The target is a DUF7344 domain-containing protein from Halegenticoccus, and the sequence used may cover just one domain. Its binding site is mostly helical, with hydrophobic side chains flanked by charged ones. The binder is a 122-residue nanobody (VHH). None of these designs has been made or tested, so every structure and outcome is a prediction.

Target sequence: MAAENSELSGRDEVNDVSELLSNPRRQYVVEALDASDGDSVELAALVDDVRELEAADSGGVTDDRTAVALELHHVHLPKLADIGVATYDADRKRVTPDRTRVADLLRAAKEAYRLLSSDA

Starting binder: EVQLQASGGGFVQPGGSLRLSCAASGSTSSIQFIGWFRQAPGKEREFVSAIRGSSSSSSYYADSVKGRFTISRDNSKNTVYLQMNSLRAEDTATYYCAPLYWNDDLDFYGYWGQGTQVTVSS

In silico complex, binder last:
Amino acid sequence: MAAENSELSGRDEVNDVSELLSNPRRQYVVEALDASDGDSVELAALVDDVRELEAADSGGVTDDRTAVALELHHVHLPKLADIGVATYDADRKRVTPDRTRVADLLRAAKEAYRLLSSDA
Amino acid sequence: EVQLQASGGGFVQPGGSLRLSCAASGSTSSIQFIGWFRQAPGKEREFVSAIRGSSSSSSYYADSVKGRFTISRDNSKNTVYLQMNSLRAEDTATYYCAPLYWNDDLDFYGYWGQGTQVTVSS
């Protein structure tokens, strides 16, 4: 079961990294999932974690809880589920990350960012 | 207290465009977001787009419509618009606009106005 996911990841990795890099908030969501504990994460906790990460990088500037919650619930978590990085139970507002996939995606995104920055 | 009225739906061919309007009666200054949702027959209502109800211009889109739909606000007319381009058969639905609120219980509260029908068919 884990081997089947690894067979598909190589071809889709460039697309997955592109989707992650295209939206800074989605990057923070994946970062927060990587740092989280347990089998699943509540949406409310993830919203607070993402806001904290954004504020740390923006000198205290971030959207309010409603704005972040709206975008995570309707946009980012469904997209992360589509690319297989997590599952999102929208009714229970609970996220179950695939922690190996999350860690691999973050590593690939950091390497892509490093290469793009050195070429510029 | 705020009443939102969606309008502008119609029949259009694939690839066509429509502009929906969400007119507010009353003040929208206390509303966090004004959002568009849609519901096709036999399906659950789904998020389309939202724009902040205050002076901020923050806007958000479902992935399925991003790049094709644009939400905007005209404060002088107290109206939110949804410009829908490159329409597809899958966009056929009743479209609703609603004020959106979030509380600490993680519930989005919205009072659904009357919807407007969009039909995309050749």
């Amino acid at each position: 079961m884990a081997a089947e996911n690894s067979e598909l990841s190589g071809r889709d990795e460039v697309n997955d990294v592109s989707e992650l890099l295209s939206n800074p908030r989605r990057q923070y969501v994946v970062e927060a999932l990587d740092a989280s504990d347990g089998d699943s994460v509540e949406l409310a906790a993830l919203v607070d974690d993402v806001r904290e990460l954004e504020a740390a990088d923006s000198g205290g500037v971030t959207d309010d809880r409603t704005a972040v919650a709206l975008e995570l619930h309707h946009v980012h978590l469904p997209k992360l589920a589509d690319i297989g990085v997590a599952t999102y139970d929208a009714d229970r507002k609970r996220v179950t990350p695939d922690r190996t996939r999350v860690a691999d995606l973050l590593r690939a995104a950091k390497e892509a960012y490093r290469l793009l920055s050195s070429d510029a | 207290e705020v009443q939102l009225q969606a309008s502008g739906g119609g029949f259009v061919q694939p690839g066509g465009s429509l502009r929906l309007s969400c007119a507010a009666s009353g003040s929208t200054s206390s509303i966090q977001f004004i959002g568009w949702f849609r519901q096709a027959p036999g399906k659950e209502r789904e998020f389309v787009s939202a724009i902040r109800g205050s002076s901020s211009s923050s806007s958000y889109y479902a992935d399925s419509v991003k790049g094709r739909f644009t939400i905007s606000r005209d404060n002088s007319k107290n109206t939110v618009y949804l410009q829908m381009n490159s329409l597809r058969a899958e966009d056929t639905a009743t479209y609703y606009c609603a004020p959106l609120y979030w509380n600490d219980d993680l519930d989005f509260y919205g009072y659904w106005g009357q919807g407007t029908q969009v039909t995309v068919s050749s």

Numbering is sequential along each chain and follows no antibody scheme. At the outset, binder residues F33, F47, A50, Y60 and L100 surround the target's L70, while the binder's R52 forms a salt bridge with target D64. Each candidate applies one or more swaps to the incumbent, the best design so far.

The first candidate is S30G/W102I, and its predicted consequence is much stronger binding. Position 30, in CDR1, makes no steady contact either way. In CDR3, W102 lay against target T66 and A69, whereas the smaller I102 meets T66 and L70. Nearby, the binder's D104 gains a backbone hydrogen bond to target R65, and its L106 leaves target K93 for L43 and V47. Removing the bulky ring may let the loop settle, although neither swap is tested alone. Both carry forward.

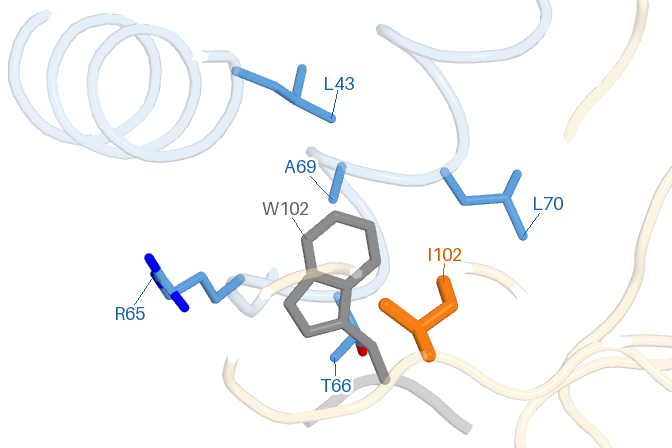
W102I near target L43, R65, T66, A69 and L70, with the old side chain gray, the new one orange and the target blue. Here and below, any dashes link polar atoms that lie close in one sampled model; the description keeps to bonds found in a majority of the models.

In this model, L100I appears to leave the binder better at binding the target. The CDR3 leucine only grazes target L70 in the incumbent, but isoleucine packs against it. Branching closer to the backbone probably suits this space, outweighing the contacts that binder L106 and F108 lose with target L43. This candidate becomes the incumbent.

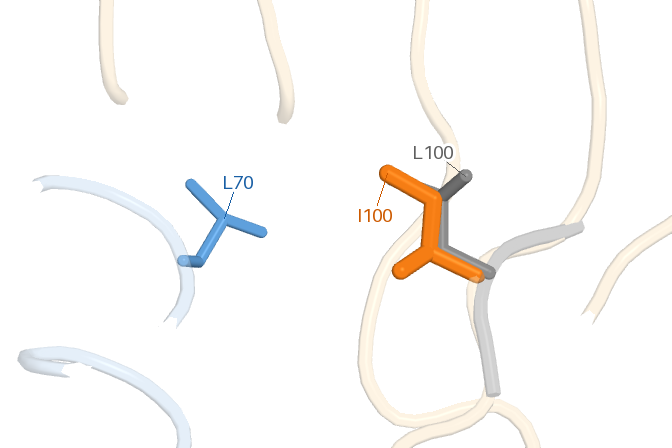
L100I beside target L70.

Our calculations indicate that Q32R/I100M/I102Y/F108W disfavors complex formation. The binder's R32 gains a salt bridge to target D64 and a hydrogen bond to T66, and its W108 hydrogen-bonds to target H74. However, M100 only brushes the target and Y102 loses steady contact, where both isoleucines had pressed on L70. The new polar bonds seem not to repay the lost packing, and the incumbent stays.

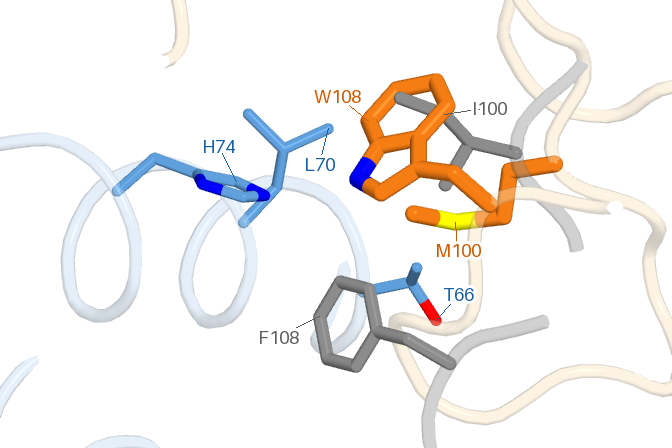
F108W and I100M near target T66, L70 and H74, with the old binder overlaid on the new pose.

For F33R/G53R/D105S/L106S, the expected consequence is much weaker binding. No reliable complex emerges, so there are no new contacts to inspect. Binder G53 and D105 had no steady partners, but F33 covered target T66, A67 and L70, and L106 nestled among target A44, V47, R65 and A69. Making both hydrophobic side chains polar is a plausible cause.

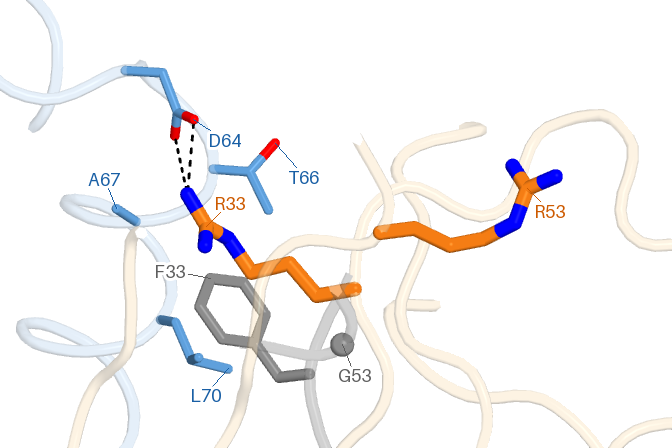
F33R and G53R near target D64, T66, A67 and L70.

F33Y alone leaves the binder far worse at binding in the model. The CDR1 ring keeps target T66 and L70 and loses only A67, too small a change to explain the result well. The added hydroxyl may be hard to accommodate in this closely packed spot.

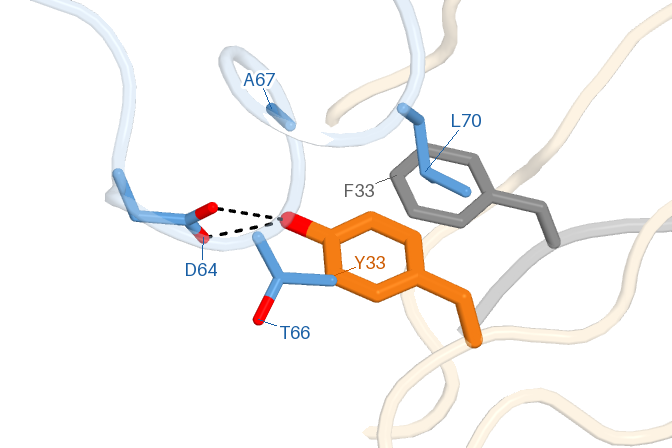
F33Y beside target D64, T66, A67 and L70.

The calculations find N103S roughly neutral toward complex formation. Neither asparagine nor serine at this CDR3 position holds a contact, which probably explains the tolerance. Binder F108 picks up target K93, but the incumbent is retained.

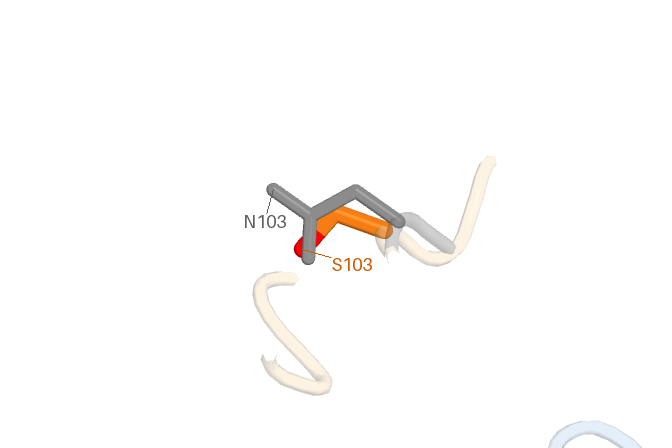
N103S, with no target residue near enough to draw.

D104S/L106V has the predicted consequence of greatly weakened binding. Both CDR3 positions lose steady contact: the backbone bond from 104 to target R65 disappears, and valine meets none of the leucine's partners. Binder F108 also leaves target A69. Valine may be too short to reach, though the serine could share responsibility.

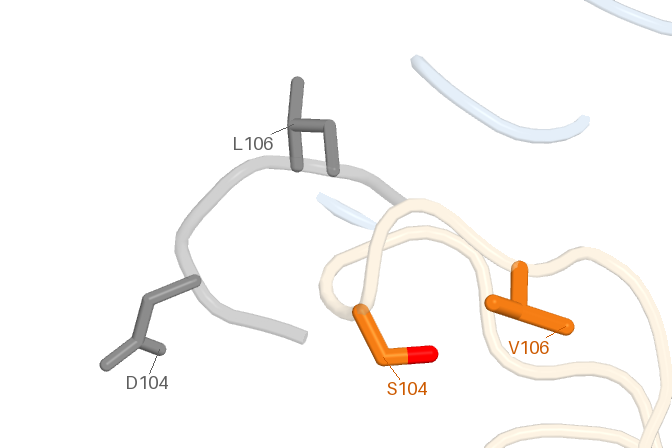
L106V and D104S, with the old binder overlaid on the new pose and no target residue within drawing range.

As modelled, L106T makes the binder worse at binding. Threonine gives up the patch around target V47 and merely skims D91 and K93. Binder D104 loses its backbone bond, and F108 releases target A69 and L70, despite gains at binder R52 and Y109. Since one swap disturbs so many neighbors, the leucine probably anchors this stretch of CDR3.

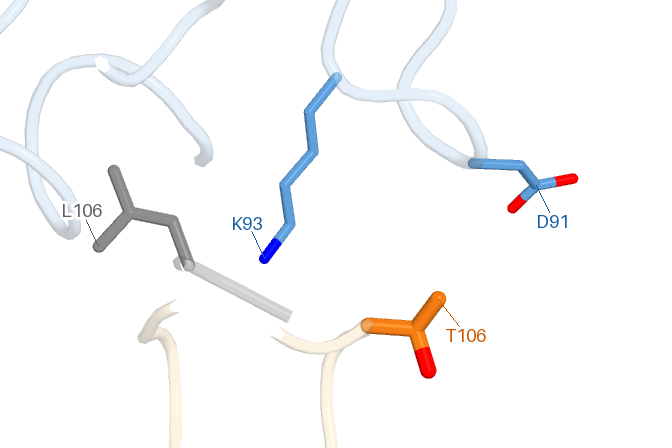
L106T near target D91 and K93, with the old binder overlaid on the new pose.

Our calculations indicate that F33T/I100L/D104T/L106F strongly disfavors the complex. The model cannot place this binder with confidence. The swaps remove the ring at 33, reverse the earlier gain at 100 and alter both positions that contact target R65, so no single cause can be assigned.

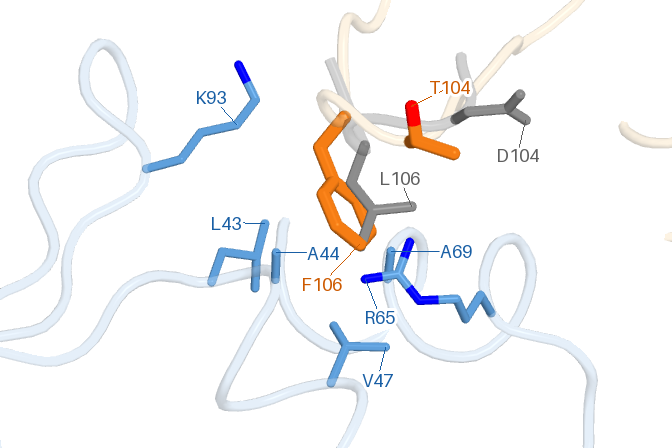
L106F and D104T near target L43, A44, V47, R65, A69 and K93.

The computed consequence of R52Y/I102Y is a large loss of binding. In CDR2, tyrosine rests against target D64 but cannot reproduce arginine's salt bridge. Binder Y102 hydrogen-bonds to target R65 and packs on T66 and A69, yet abandons L70. Binder D104 and L106 both lose R65, suggesting that a large ring at 102 displaces the loop.

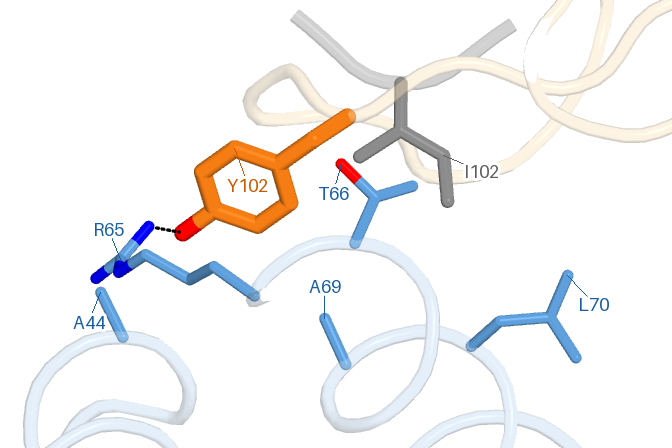
I102Y among target A44, R65, T66, A69 and L70.

In the model, D107Y appears to leave the binder much worse at binding. The CDR3 aspartate formed a salt bridge with target K93, and tyrosine substitutes packing against H73, H74 and K93. Meanwhile, binder D104 loses its backbone bond and L106 slips off target A44 and V47. The charge pair may help hold the loop in position.

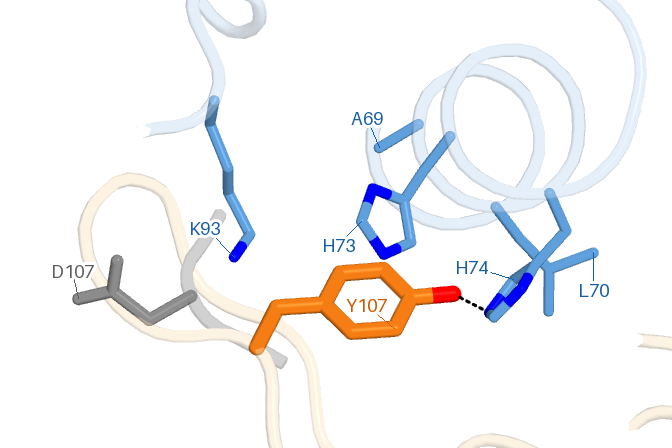
D107Y near target A69, L70, H73, H74 and K93.

By our calculations, R52Y/D104Q/L106P/F108I strongly disfavors complex formation. The binder shifts on the target, and its Y52 offers target D64 a hydrogen bond in place of the salt bridge. Binder P106 finds a different patch, including target L43 and H73, while Q104 and I108 hold nothing steadily. The loss of F108, which covered target A69, L70 and H73, may contribute.

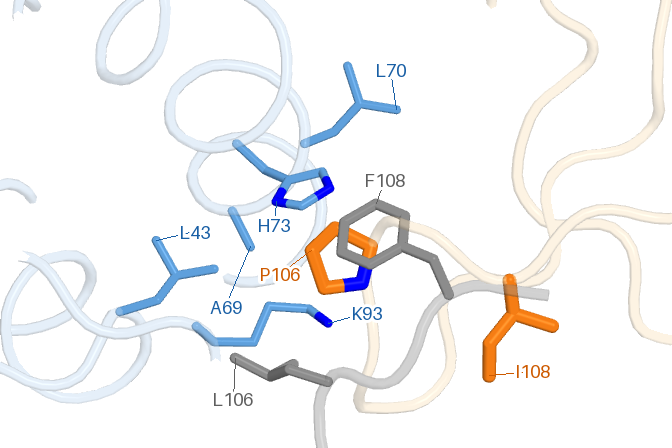
L106P and F108I near target L43, A69, L70, H73 and K93, with the old binder overlaid on the new pose.

For Q32D/S55G/N103S/G110I, the predicted consequence is stronger binding. Binder D32 drops the glutamine's faint touch on target T66, G55 and S103 make no steady contact, and I110 just grazes target H74. Elsewhere, binder R52 adds a hydrogen bond to target T66, and F108 reaches K93. The benefit may be indirect, and these contacts do not reveal which swap supplies it. All four enter the incumbent.

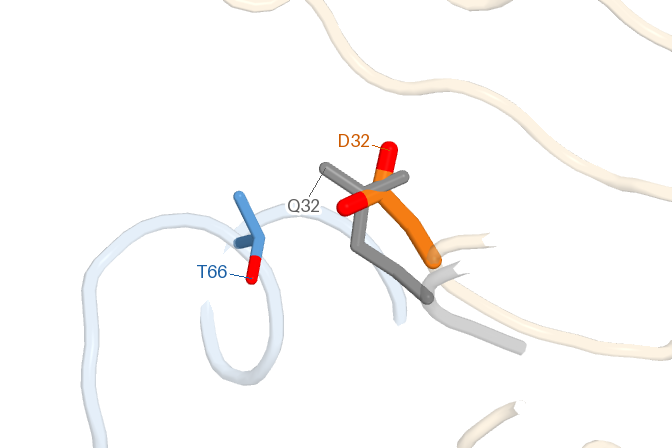
Q32D beside target T66.

In this model, A50F leaves the binder worse at binding. Alanine in CDR2 hardly touched target L70, whereas phenylalanine packs on both L70 and E71. However, binder Y60 loses L70, and binder D107 loses its salt bridge to K93. The ring seems to compete for space that its neighbor already uses.

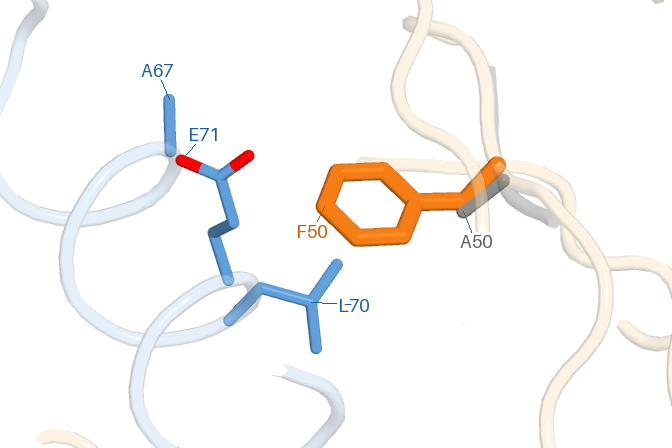
A50F beside target A67, L70 and E71.

The calculations indicate that L106W/F108N strongly disfavors the complex. Binder W106 keeps target A69 but trades A44, V47 and R65 for L43 and K93, while N108 retains none of the phenylalanine's contacts. The bonds made by binder D104 and D107 also vanish. An oversized side chain at 106, a lost ring at 108, or both could be responsible.

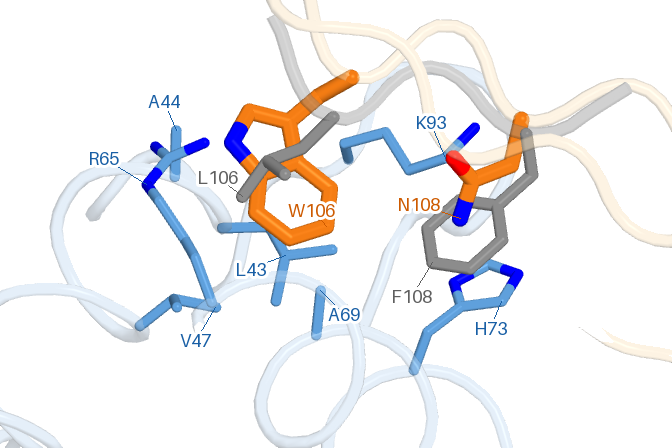
L106W and F108N near target L43, A44, V47, R65, A69, H73 and K93.

The expected consequence of F33Y/A50K/R52K/L106N is much weaker binding. No dependable pose is found. F33Y was already costly alone, and this candidate also puts a charge beside target L70, replaces the arginine that held D64 and T66, and makes position 106 polar.

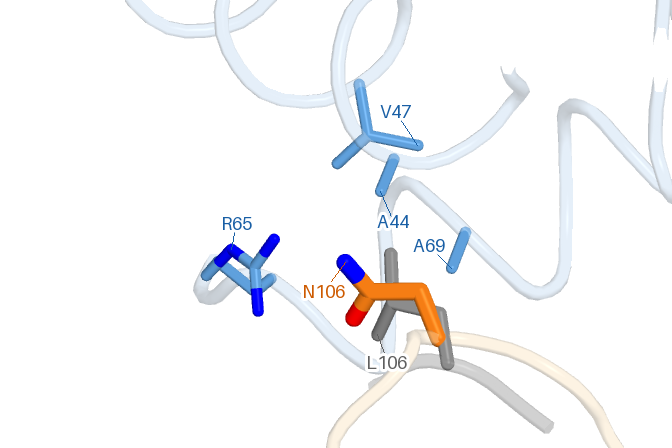
L106N near target A44, V47, R65 and A69, with the variant overlaid on the earlier design's pose.

The best design overall carries S30G/Q32D/S55G/L100I/W102I/N103S/G110I. It is predicted to bind far better than the starting nanobody, with a confidently modelled interface.

Final binder: EVQLQASGGGFVQPGGSLRLSCAASGSTSGIDFIGWFRQAPGKEREFVSAIRGSGSSSSYYADSVKGRFTISRDNSKNTVYLQMNSLRAEDTATYYCAPIYISDDLDFYIYWGQGTQVTVSS

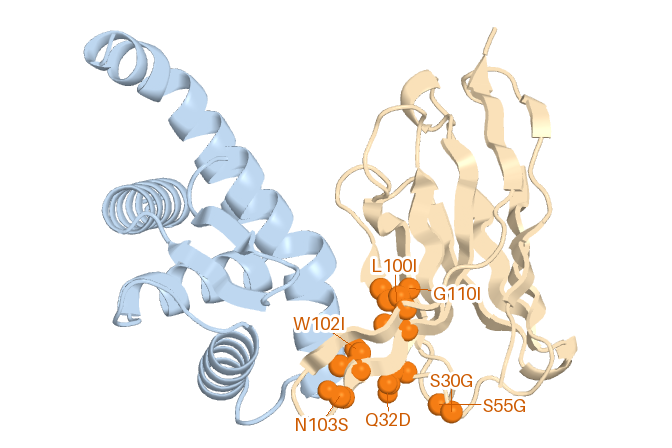
The final complex, with the target pale blue, the binder pale orange and side chains that differ from the start shown as orange spheres.

For this target, the predictions favor well-fitted hydrophobic packing around its L70, supplied by the binder's F33, I100, I102 and F108 together with framework Y60. Framework F37 and F47 cover the target's H74. Binder position 106 is best served by leucine, which reaches target A44, V47, R65 and A69, and every candidate that replaces it fares worse.

Around this core, the predictions favor arginine at binder 52 facing target D64 and T66, aspartate at 107 facing target K93, and a CDR3 shape that lets the backbone at 104 bond to target R65. They disfavor a hydroxyl on the ring at 33, aromatic bulk at 50 or 107 and, less conclusively, large rings at 102. A new contact is worth little in these models when it displaces the packing and charge pairs already in place.